The target is a DUF4183 domain-containing protein from Bacillales, and the sequence used here may be just one domain of it. Its binding site is a mostly nonpolar patch, rich in alanine and proline, assembled from loops, strands and short helical stretches. None of the binders below has been made or tested, so every structure and every effect on binding is a computed prediction.

Target sequence: MPVIKPVIVAVSSAPVSTGGVIATTVSPTVARFYAAITAAMIAGGVTTIPAASFLDDADAPVAALPVPAANGYYNVYINGILQQGGLSTLTAVSLALASGDFVEGTPVLLEVGTFGGDSTLTTQPTISAPTITIIS

The starting design, a helical minibinder of 81 residues: DYYLNLAESFFDEVLDMGLSKRNRHAIQAYKNKAEEDPSKETILLYLESAREFIAFNDEFEKDRDYLLSRVDDVIRIIENN

This is the structural model for those sequences.
Amino acid sequence: MPVIKPVIVAVSSAPVSTGGVIATTVSPTVARFYAAITAAMIAGGVTTIPAASFLDDADAPVAALPVPAANGYYNVYINGILQQGGLSTLTAVSLALASGDFVEGTPVLLEVGTFGGDSTLTTQPTISAPTITIIS
Amino acid sequence: DYYLNLAESFFDEVLDMGLSKRNRHAIQAYKNKAEEDPSKETILLYLESAREFIAFNDEFEKDRDYLLSRVDDVIRIIENN
Repeated sequence: MPVIKPVIVAVSSAPVSTGGVIATTVSPTVARFYAAITAAMIAGGVTTIPAASFLDDADAPVAALPVPAANGYYNVYINGILQQGGLSTLTAVSLALASGDFVEGTPVLLEVGTFGGDSTLTTQPTISAPTITIIS
Repeated sequence: DYYLNLAESFFDEVLDMGLSKRNRHAIQAYKNKAEEDPSKETILLYLESAREFIAFNDEFEKDRDYLLSRVDDVIRIIENN
């Protein structure tokens, strides 16, 4: 009986993932900063509020404004009215408003929010062993 | 640290101007923050913050041009080294 070297072809089933639990947490933080517009802040149709002109929720001067990353946002309220996002520019050193038409003493509230998030695999899924079938 | 010494010299010059209590507190806070973390990036941040504060605060109107020139010189030295 001659020996033929077989061509071995293996096919595998797709592994199946079952179970597994992903825990996702969202941890919002919000910081609020308060200032009143002064005449010195208004120049060339722009109003610039330096960081140290803001007071935080502890009524303390602010050394640097938090600039939100992609996981955050900021809102600007002028006289208690929320402003369109394109009308302000926030940096760590100042908030710039795209208008010079404010009255001295106008209250400004800067709200900076950050959403921390974490997704962890709290229960490891079961990955099925593939079934190997030899076709000869 | 050379950069911190330059920044402190500038902050101390501003603090010697007989500022109002609130504005003195603000400048002192910038100085304290730079001293807490005297990295180049942090020192530049608080020099730039002081620059904005001086530019847009009535109390500095008389001395503004001088102080802005001083802080810009310090920033330039630190940025270029």

The binder meets the site mainly with its second and third helices. From helix 2, Arg22 and Tyr30 hydrogen-bond to the target's backbone, while His25 and Lys33 rest against a target loop. Helix 3 contributes Tyr46, Ser49, Glu52, Phe53 and Phe56, and Asp58 adds a contact from helix 4. Each candidate is made from the best design so far, called the template, and compared with it.

The first candidate, R22V+L45V+Y46Q, is predicted to bind far worse. In the template, Arg22 hydrogen-bonds to the backbone of target Ser53, Tyr46 lies against target Ala63 and Ala64, and Leu45 only grazes the site. A valine side chain cannot make that bond, and glutamine lacks tyrosine's flat surface. Either loss could matter, and no reliable binding pose emerges.

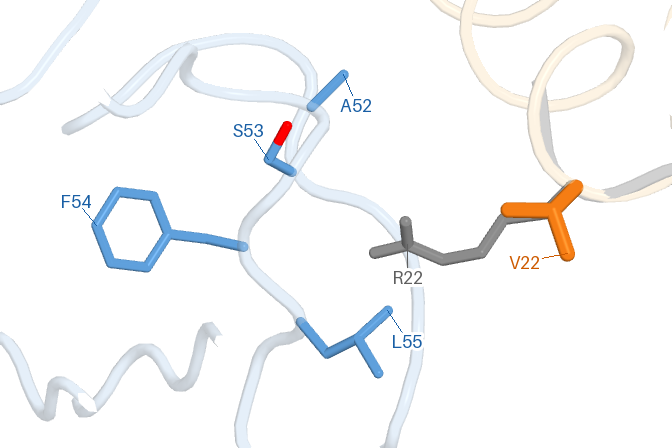
R22V overlaid on the template's pose near target Ala52, Ser53 and Leu55, with the old side chain gray, the new one orange and the target's residues blue. Each close-up shows one of several predicted models, with close polar atoms joined by dashes; the text follows the consensus of the predictions, so the two can differ.

S49V+E52D+F56H is also expected to be a much weaker binder. The binder's Ser49 and Glu52 normally touch target Val93, while its Phe56 covers target Met41, Thr48 and Pro50. Histidine offers that largely nonpolar surface a smaller, more polar ring, a plausible problem, though the modelled complex is too uncertain to show new contacts.

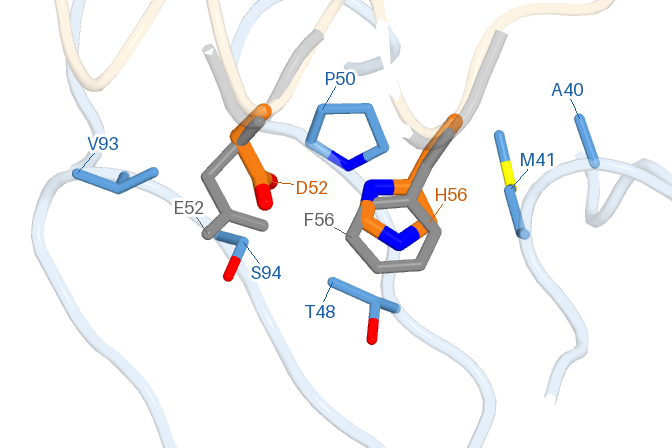
F56H and E52D, with target Met41, Thr48, Pro50 and Val93.

With R22M+S49D+F56N, predicted binding is again far worse, and the binder finds no convincing placement. Methionine gives up the hydrogen bond to target Ser53, aspartate brings a charge toward target Val93, and asparagine replaces the ring over target Met41 and Pro50. Any of the three could be responsible.

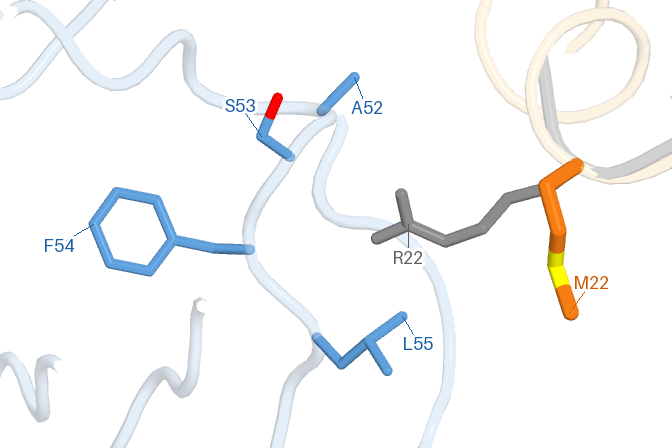
R22M superimposed on the template's pose, beside target Ala52 through Leu55.

F53A, on its own, is expected to reduce affinity. The binder's Phe53 reaches from helix 3 to target Pro50 and Ala52, and with alanine there the pose becomes uncertain. Small target side chains like these leave the binder to supply the bulk, and a methyl group is probably too short for the job.

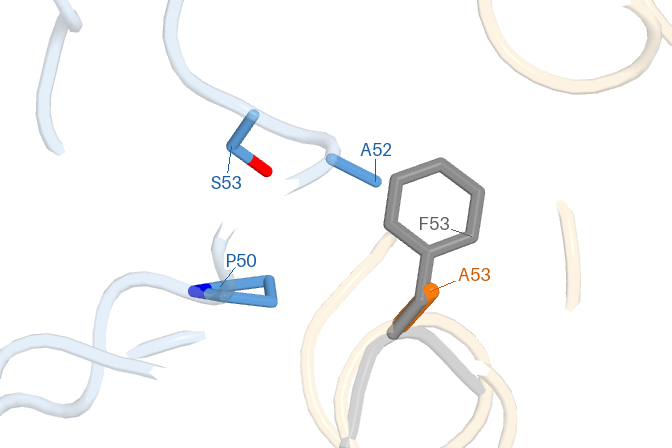
F53A next to target Pro50, Ala52 and Ser53.

Y46V+E52A+D58N is expected to leave affinity about the same, so the starting design remains the template. On the binder, Val46 loses tyrosine's contact with target Ala63 and Ala64, the new Ala52 only brushes target Pro50 and Val93, and Asn58 hardly reaches target Ala40. Binder Ser49 also eases off target Val93, while binder Leu45 settles against target Ala92, perhaps in compensation. None of the three replaced side chains appears essential here.

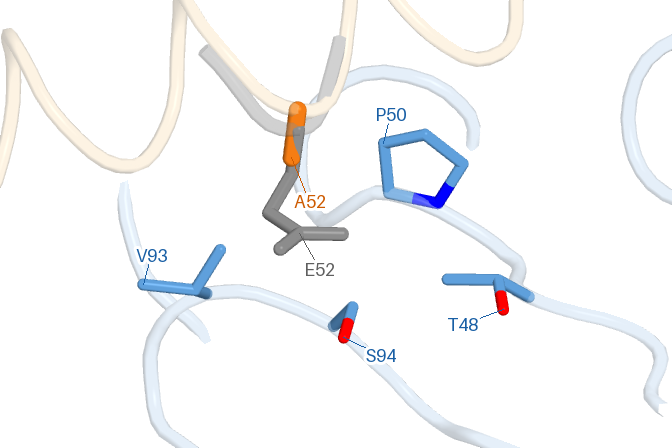
E52A among target Thr48, Pro50, Val93 and Ser94.

The single change H25R is expected to enhance affinity greatly, and this candidate becomes the template. Histidine at this helix 2 position simply rests on target Pro61. Arginine keeps that contact and adds a hydrogen bond to the backbone of target Asp59, although binder Ser49 loosens against target Val93. The likely advantage is reach: arginine can lie along the proline and still offer its tip to a backbone oxygen.

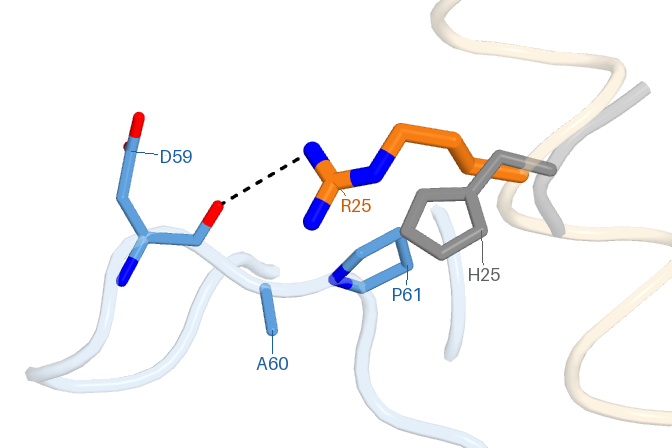
H25R beside target Asp59, Ala60 and Pro61.

Next, R25E+S49A+F53L is predicted to bind better, and all three changes carry forward. The binder's Ala49 sits against target Val93, which serine had only skimmed, and its Glu52 gains contact with target Ser94. Binder Leu53 keeps the contact with target Ala52 but not Pro50. There are further losses along helix 2: Glu25 makes no lasting contact, Tyr30 lets go of target Ala52, and Lys33 leaves target Ala63. A methyl group plausibly suits valine better than a hydroxyl does, but the contacts do not fully explain a gain that comes despite losing arginine's hydrogen bond.

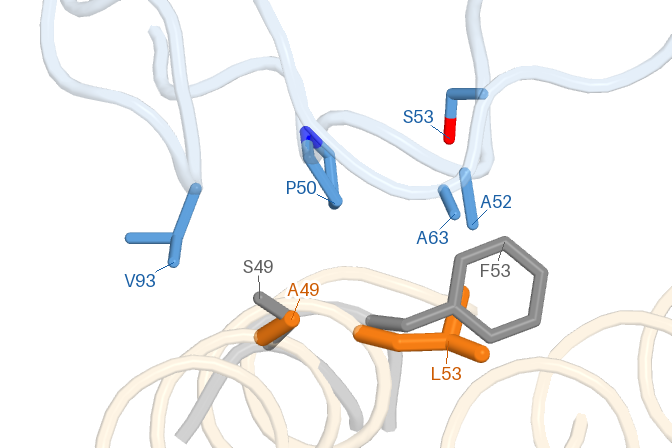
F53L and S49A, with target Pro50, Ala52, Ala63 and Val93.

L45Y+E52R+N57I is expected to hurt badly, leaving no dependable pose. The template's Glu52 lies against target Val93 and hydrogen-bonds to target Ser94, an arrangement that a longer, oppositely charged arginine may disrupt. Binder Leu45 and the loop residue Asn57 make only glancing contact, but their replacements could contribute too.

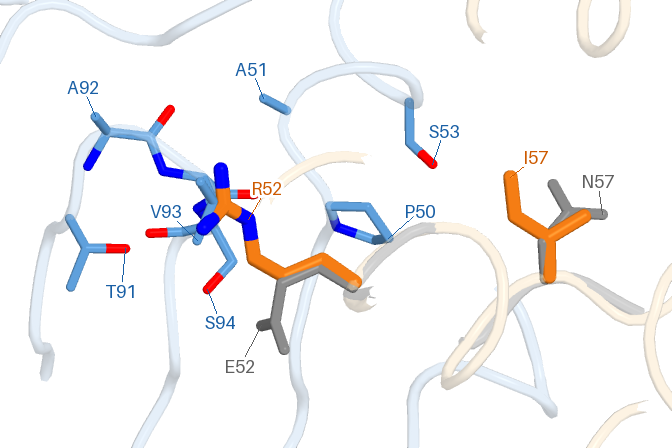
E52R and N57I placed on the template's pose, near target Pro50, Val93 and Ser94.

A much weaker binder is also expected from L45K+F56M+D58T. Methionine stays nonpolar but lacks the rigid ring that covered target Met41, Thr48 and Pro50. Lysine puts a charge near target Ala92 and Val93, and threonine replaces the aspartate that touched target Ala40. Without a trustworthy pose, the cause stays open.

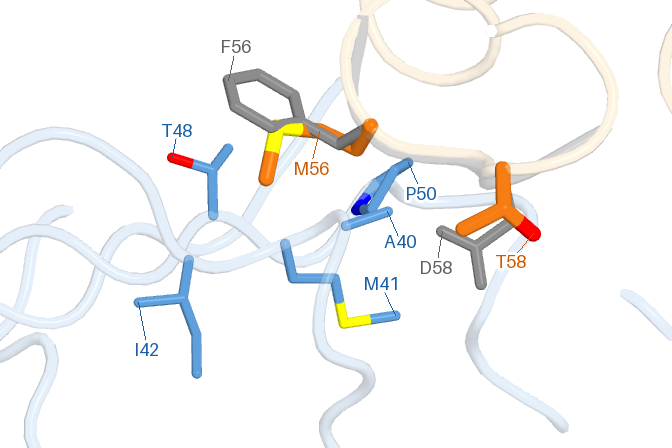
F56M and D58T overlaid on the template's pose, with target Ala40, Met41, Thr48 and Pro50.

Y30G+E52D+F56E is predicted to bind far worse, with no clear docking position. Glutamate puts a charge where binder Phe56 met nonpolar surface, and the shorter aspartate may miss the hydrogen bond to target Ser94. Glycine removes the side chain touching target Ala63 and may also loosen helix 2.

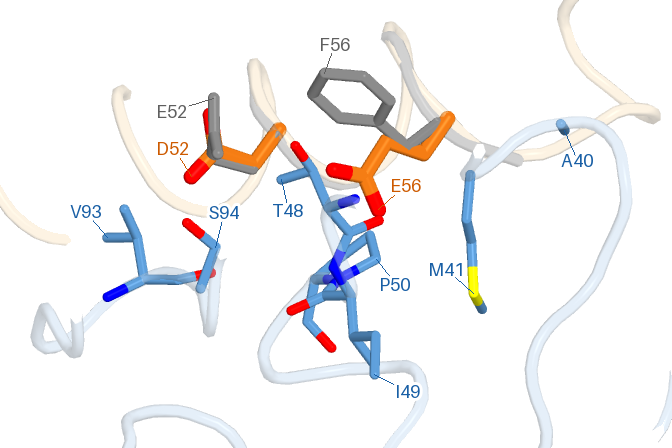
F56E and E52D set on the template's pose, near target Met41, Pro50, Val93 and Ser94.

E25R+Y30A+L53F is expected to help, and it becomes the template. Two of its changes restore earlier binder residues: Arg25 again bonds to the backbone of target Asp59 and rests on target Pro61, and Phe53 again spans target Pro50 and Ala52. Binder Ala30 only grazes target Ala63, where tyrosine made fuller contact. Meanwhile binder Ala26 meets target Pro61, and binder Glu52 gains target Thr48 and Pro50. Removing the tyrosine may let the helices settle closer, although that change is never tested alone.

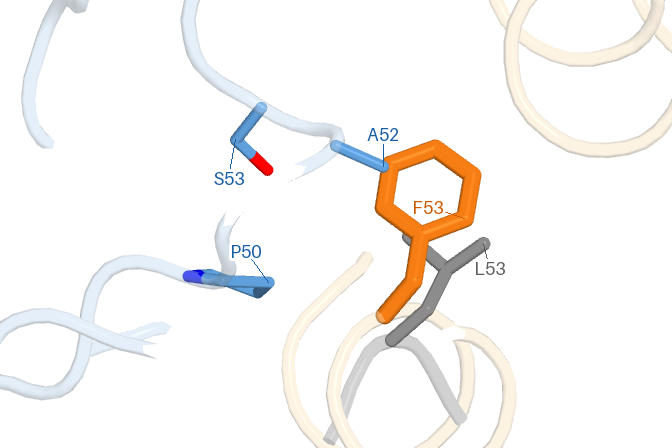
L53F alongside target Pro50, Ala52 and Ser53.

Predicted binding is essentially unchanged by Y46M+F56L+D58N, so the template stays. Binder Met46 keeps target Ala63 but not Ala64, binder Leu56 keeps target Thr48 and Pro50 but not Met41, and binder Asn58 skims target Ala40 as aspartate did. Elsewhere, the binder's Leu45 gains target Ala92, its Ala26 leaves target Pro61, and its Glu52 loses target Thr48 and the bond to Ser94. A branched, nonpolar side chain can apparently stand in for the ring at position 56, at least in this combination.

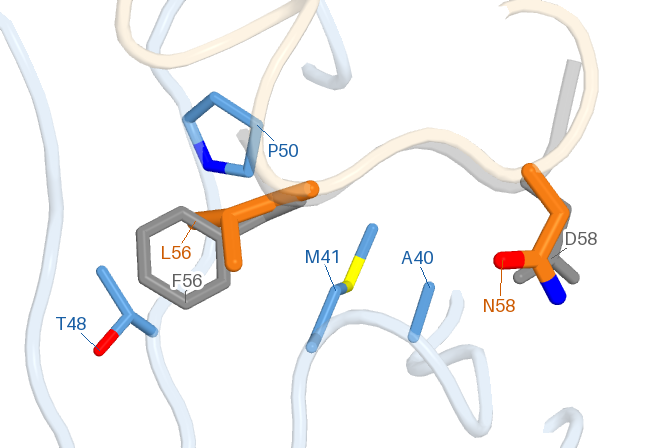
F56L and D58N, with target Ala40, Met41, Thr48 and Pro50.

R22F+L45E+F56Y is expected to reduce affinity sharply, and its pose is unresolved. In this template, Arg22 bonds to the backbones of target Ala52 and Ser53 and lies against target Leu55 and Pro61. Phenylalanine cannot supply those bonds. The other changes add a charge near target Ala92 and a hydroxyl near target Met41, both potentially costly to bury.

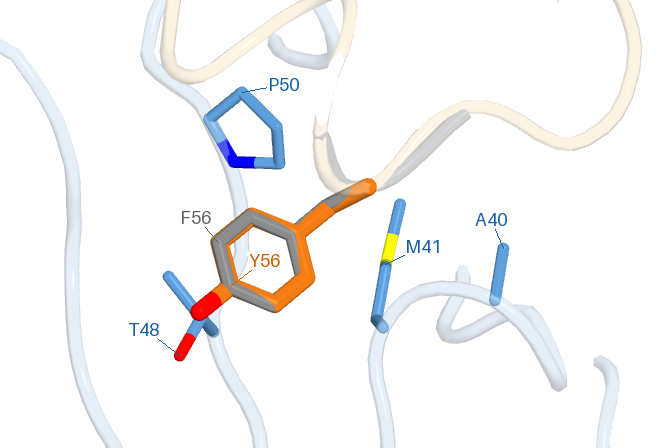
F56Y superimposed on the template's pose, by target Ala40, Met41, Thr48 and Pro50.

The candidate R22W+F56T+N57Q is likewise predicted to bind far worse. Tryptophan is large, but it cannot reproduce arginine's spread of hydrogen bond donors toward target Ala52 and Ser53. Threonine probably covers too little of target Met41 and Pro50, while the replaced Asn57 had only faint contact with target Ala40. No firm pose is available to check these ideas.

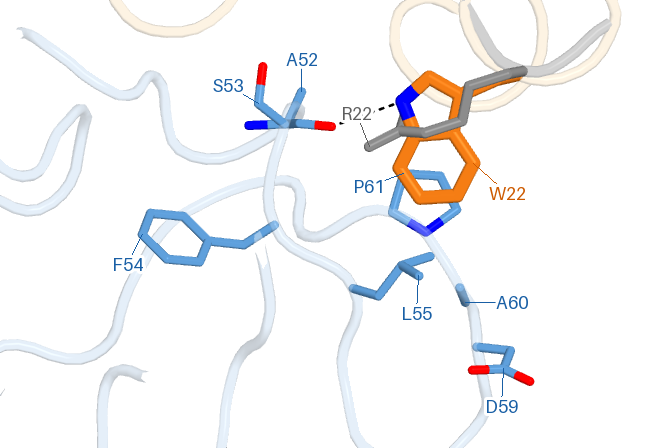
R22W with target Ala52, Ser53, Leu55 and Pro61.

A29M+L45F+F53Y is expected to be a far weaker binder and has no settled pose. All three side chains grow. Binder Ala29 and Leu45 lightly touch target Ala63 and Ala64 respectively, but light contact need not mean spare room. Tyrosine also adds a hydroxyl to the ring that fitted against target Pro50 and Ala52, so crowding is one reasonable guess.

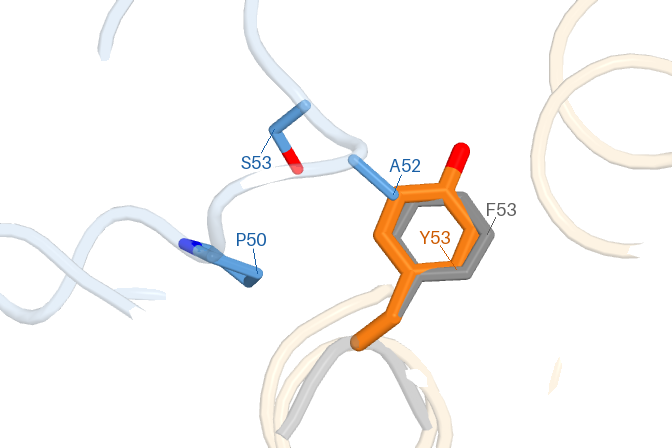
F53Y laid over the template's pose, beside target Pro50, Ala52 and Ser53.

L45Q+E52P+F56V is expected to hurt severely. Proline removes binder Glu52's contacts with target Thr48, Pro50, Val93 and Ser94, and is liable to distort helix 3. Valine has less reach toward target Met41 than phenylalanine, and glutamine makes the edge of the interface more polar. The binder can no longer be placed with confidence.

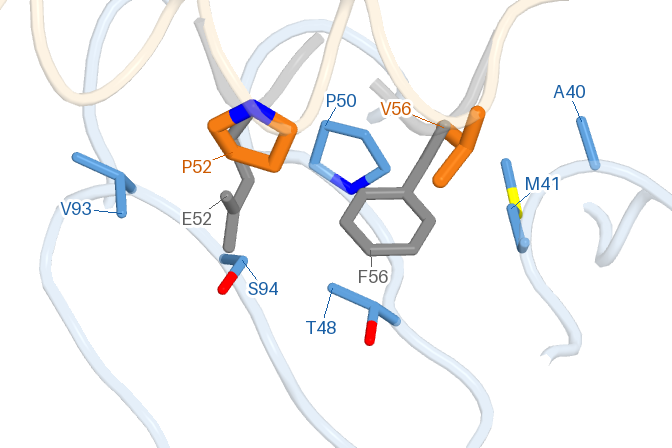
E52P and F56V on the template's pose, with target Met41, Thr48, Pro50 and Val93.

For A29W+E48F+E52F, the prediction is much worse binding and an ill-defined complex. Large aromatics replace binder Ala29 and Glu48, which only brushed target Ala63 and Val93 respectively, and the third change removes the hydrogen bond to target Ser94. Even at a nonpolar site, extra rings may simply not fit.

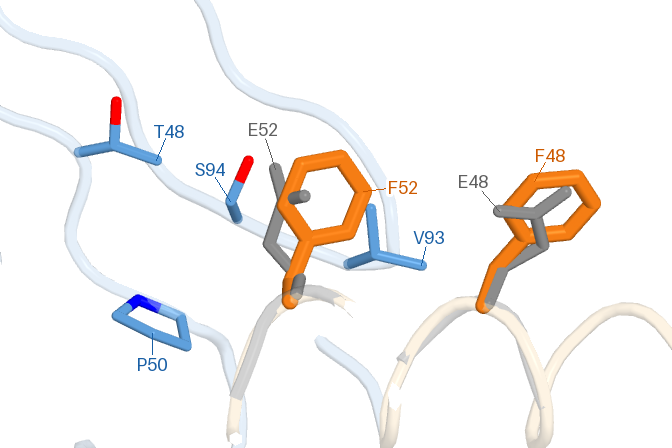
E52F and E48F overlaid on the template's pose, near target Thr48, Pro50, Val93 and Ser94.

L45Y+F53Y+D58A is expected to reduce affinity greatly. Here the binder adopts a different pose. Its Tyr45, in place of a marginal leucine, lies against target Val62 and Ala63 and bonds to the backbones of target Ala63 and Ala64. Its ring at position 53 moves from target Pro50 and Ala52 to Leu55 and Pro61, and its Ala58 has no stable contact. The new hydrogen bonds seemingly do not repay the loss of the original fit.

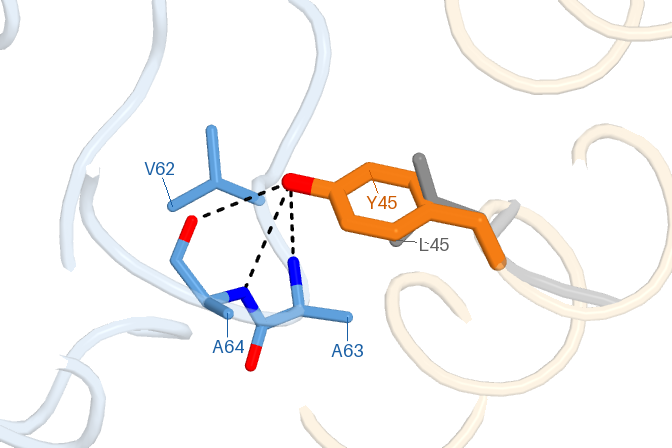
L45Y by target Val62, Ala63 and Ala64, with the old binder laid onto the new pose.

R25K+E52T+F56H is predicted to bind far worse, with no credible pose. Lysine keeps arginine's charge but lacks the broad tip that bonded to the backbone of target Asp59. Threonine may fall short of target Ser94, and histidine again brings polarity to target Met41 and Pro50. Their separate effects cannot be told apart.

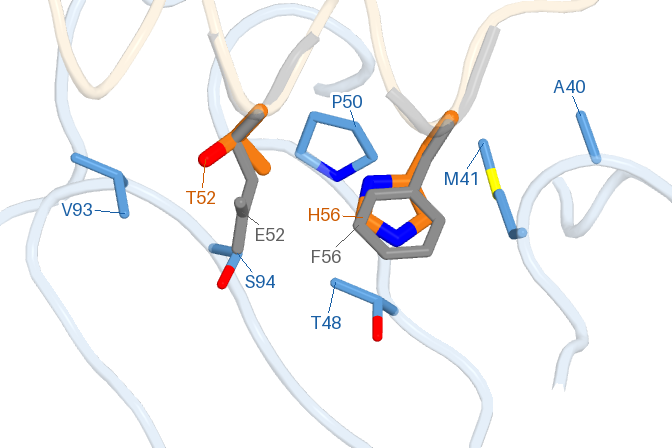
E52T and F56H placed on the template's pose, with target Met41, Pro50, Val93 and Ser94.

The best design overall is the one produced by E25R+Y30A+L53F. It differs from the start by H25R+Y30A+S49A and is predicted to bind far better, with a confidently modelled interface.

Its sequence: DYYLNLAESFFDEVLDMGLSKRNRRAIQAAKNKAEEDPSKETILLYLEAAREFIAFNDEFEKDRDYLLSRVDDVIRIIENN

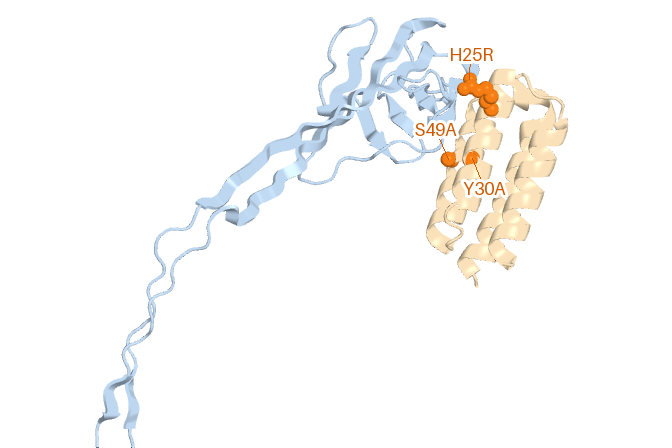
The whole final complex, with the target pale blue, the binder pale orange and the side chains changed by H25R+Y30A+S49A as orange spheres.

For this target, the predictions favor a binder that hydrogen-bonds to exposed backbone from helix 2 and covers nonpolar surface from helix 3. On helix 2, that means arginine at positions 22 and 25, both resting on target Pro61, the first bonding to target Ala52 and Ser53 and the second to target Asp59. Binder Arg25 has the support of a single change, although one improved candidate does without it. The case for binder Arg22 is less direct, since it is only ever replaced alongside other residues.

On helix 3, the predictions favor large nonpolar side chains at positions 53 and 56, around target Pro50. Phenylalanine makes the widest contact at both, and leucine is tolerated in the combinations tried. Alanine suits binder position 49, opposite target Val93, and is enough at position 30. The binder's Tyr46 and Glu52 broaden the interface but appear replaceable in some settings.

The things to avoid are alanine at binder position 53 and, judging only from combined changes, tyrosine there, small or polar residues at 56, the loss of Arg22, helix-breaking residues, and added bulk at the marginal positions 29 and 45.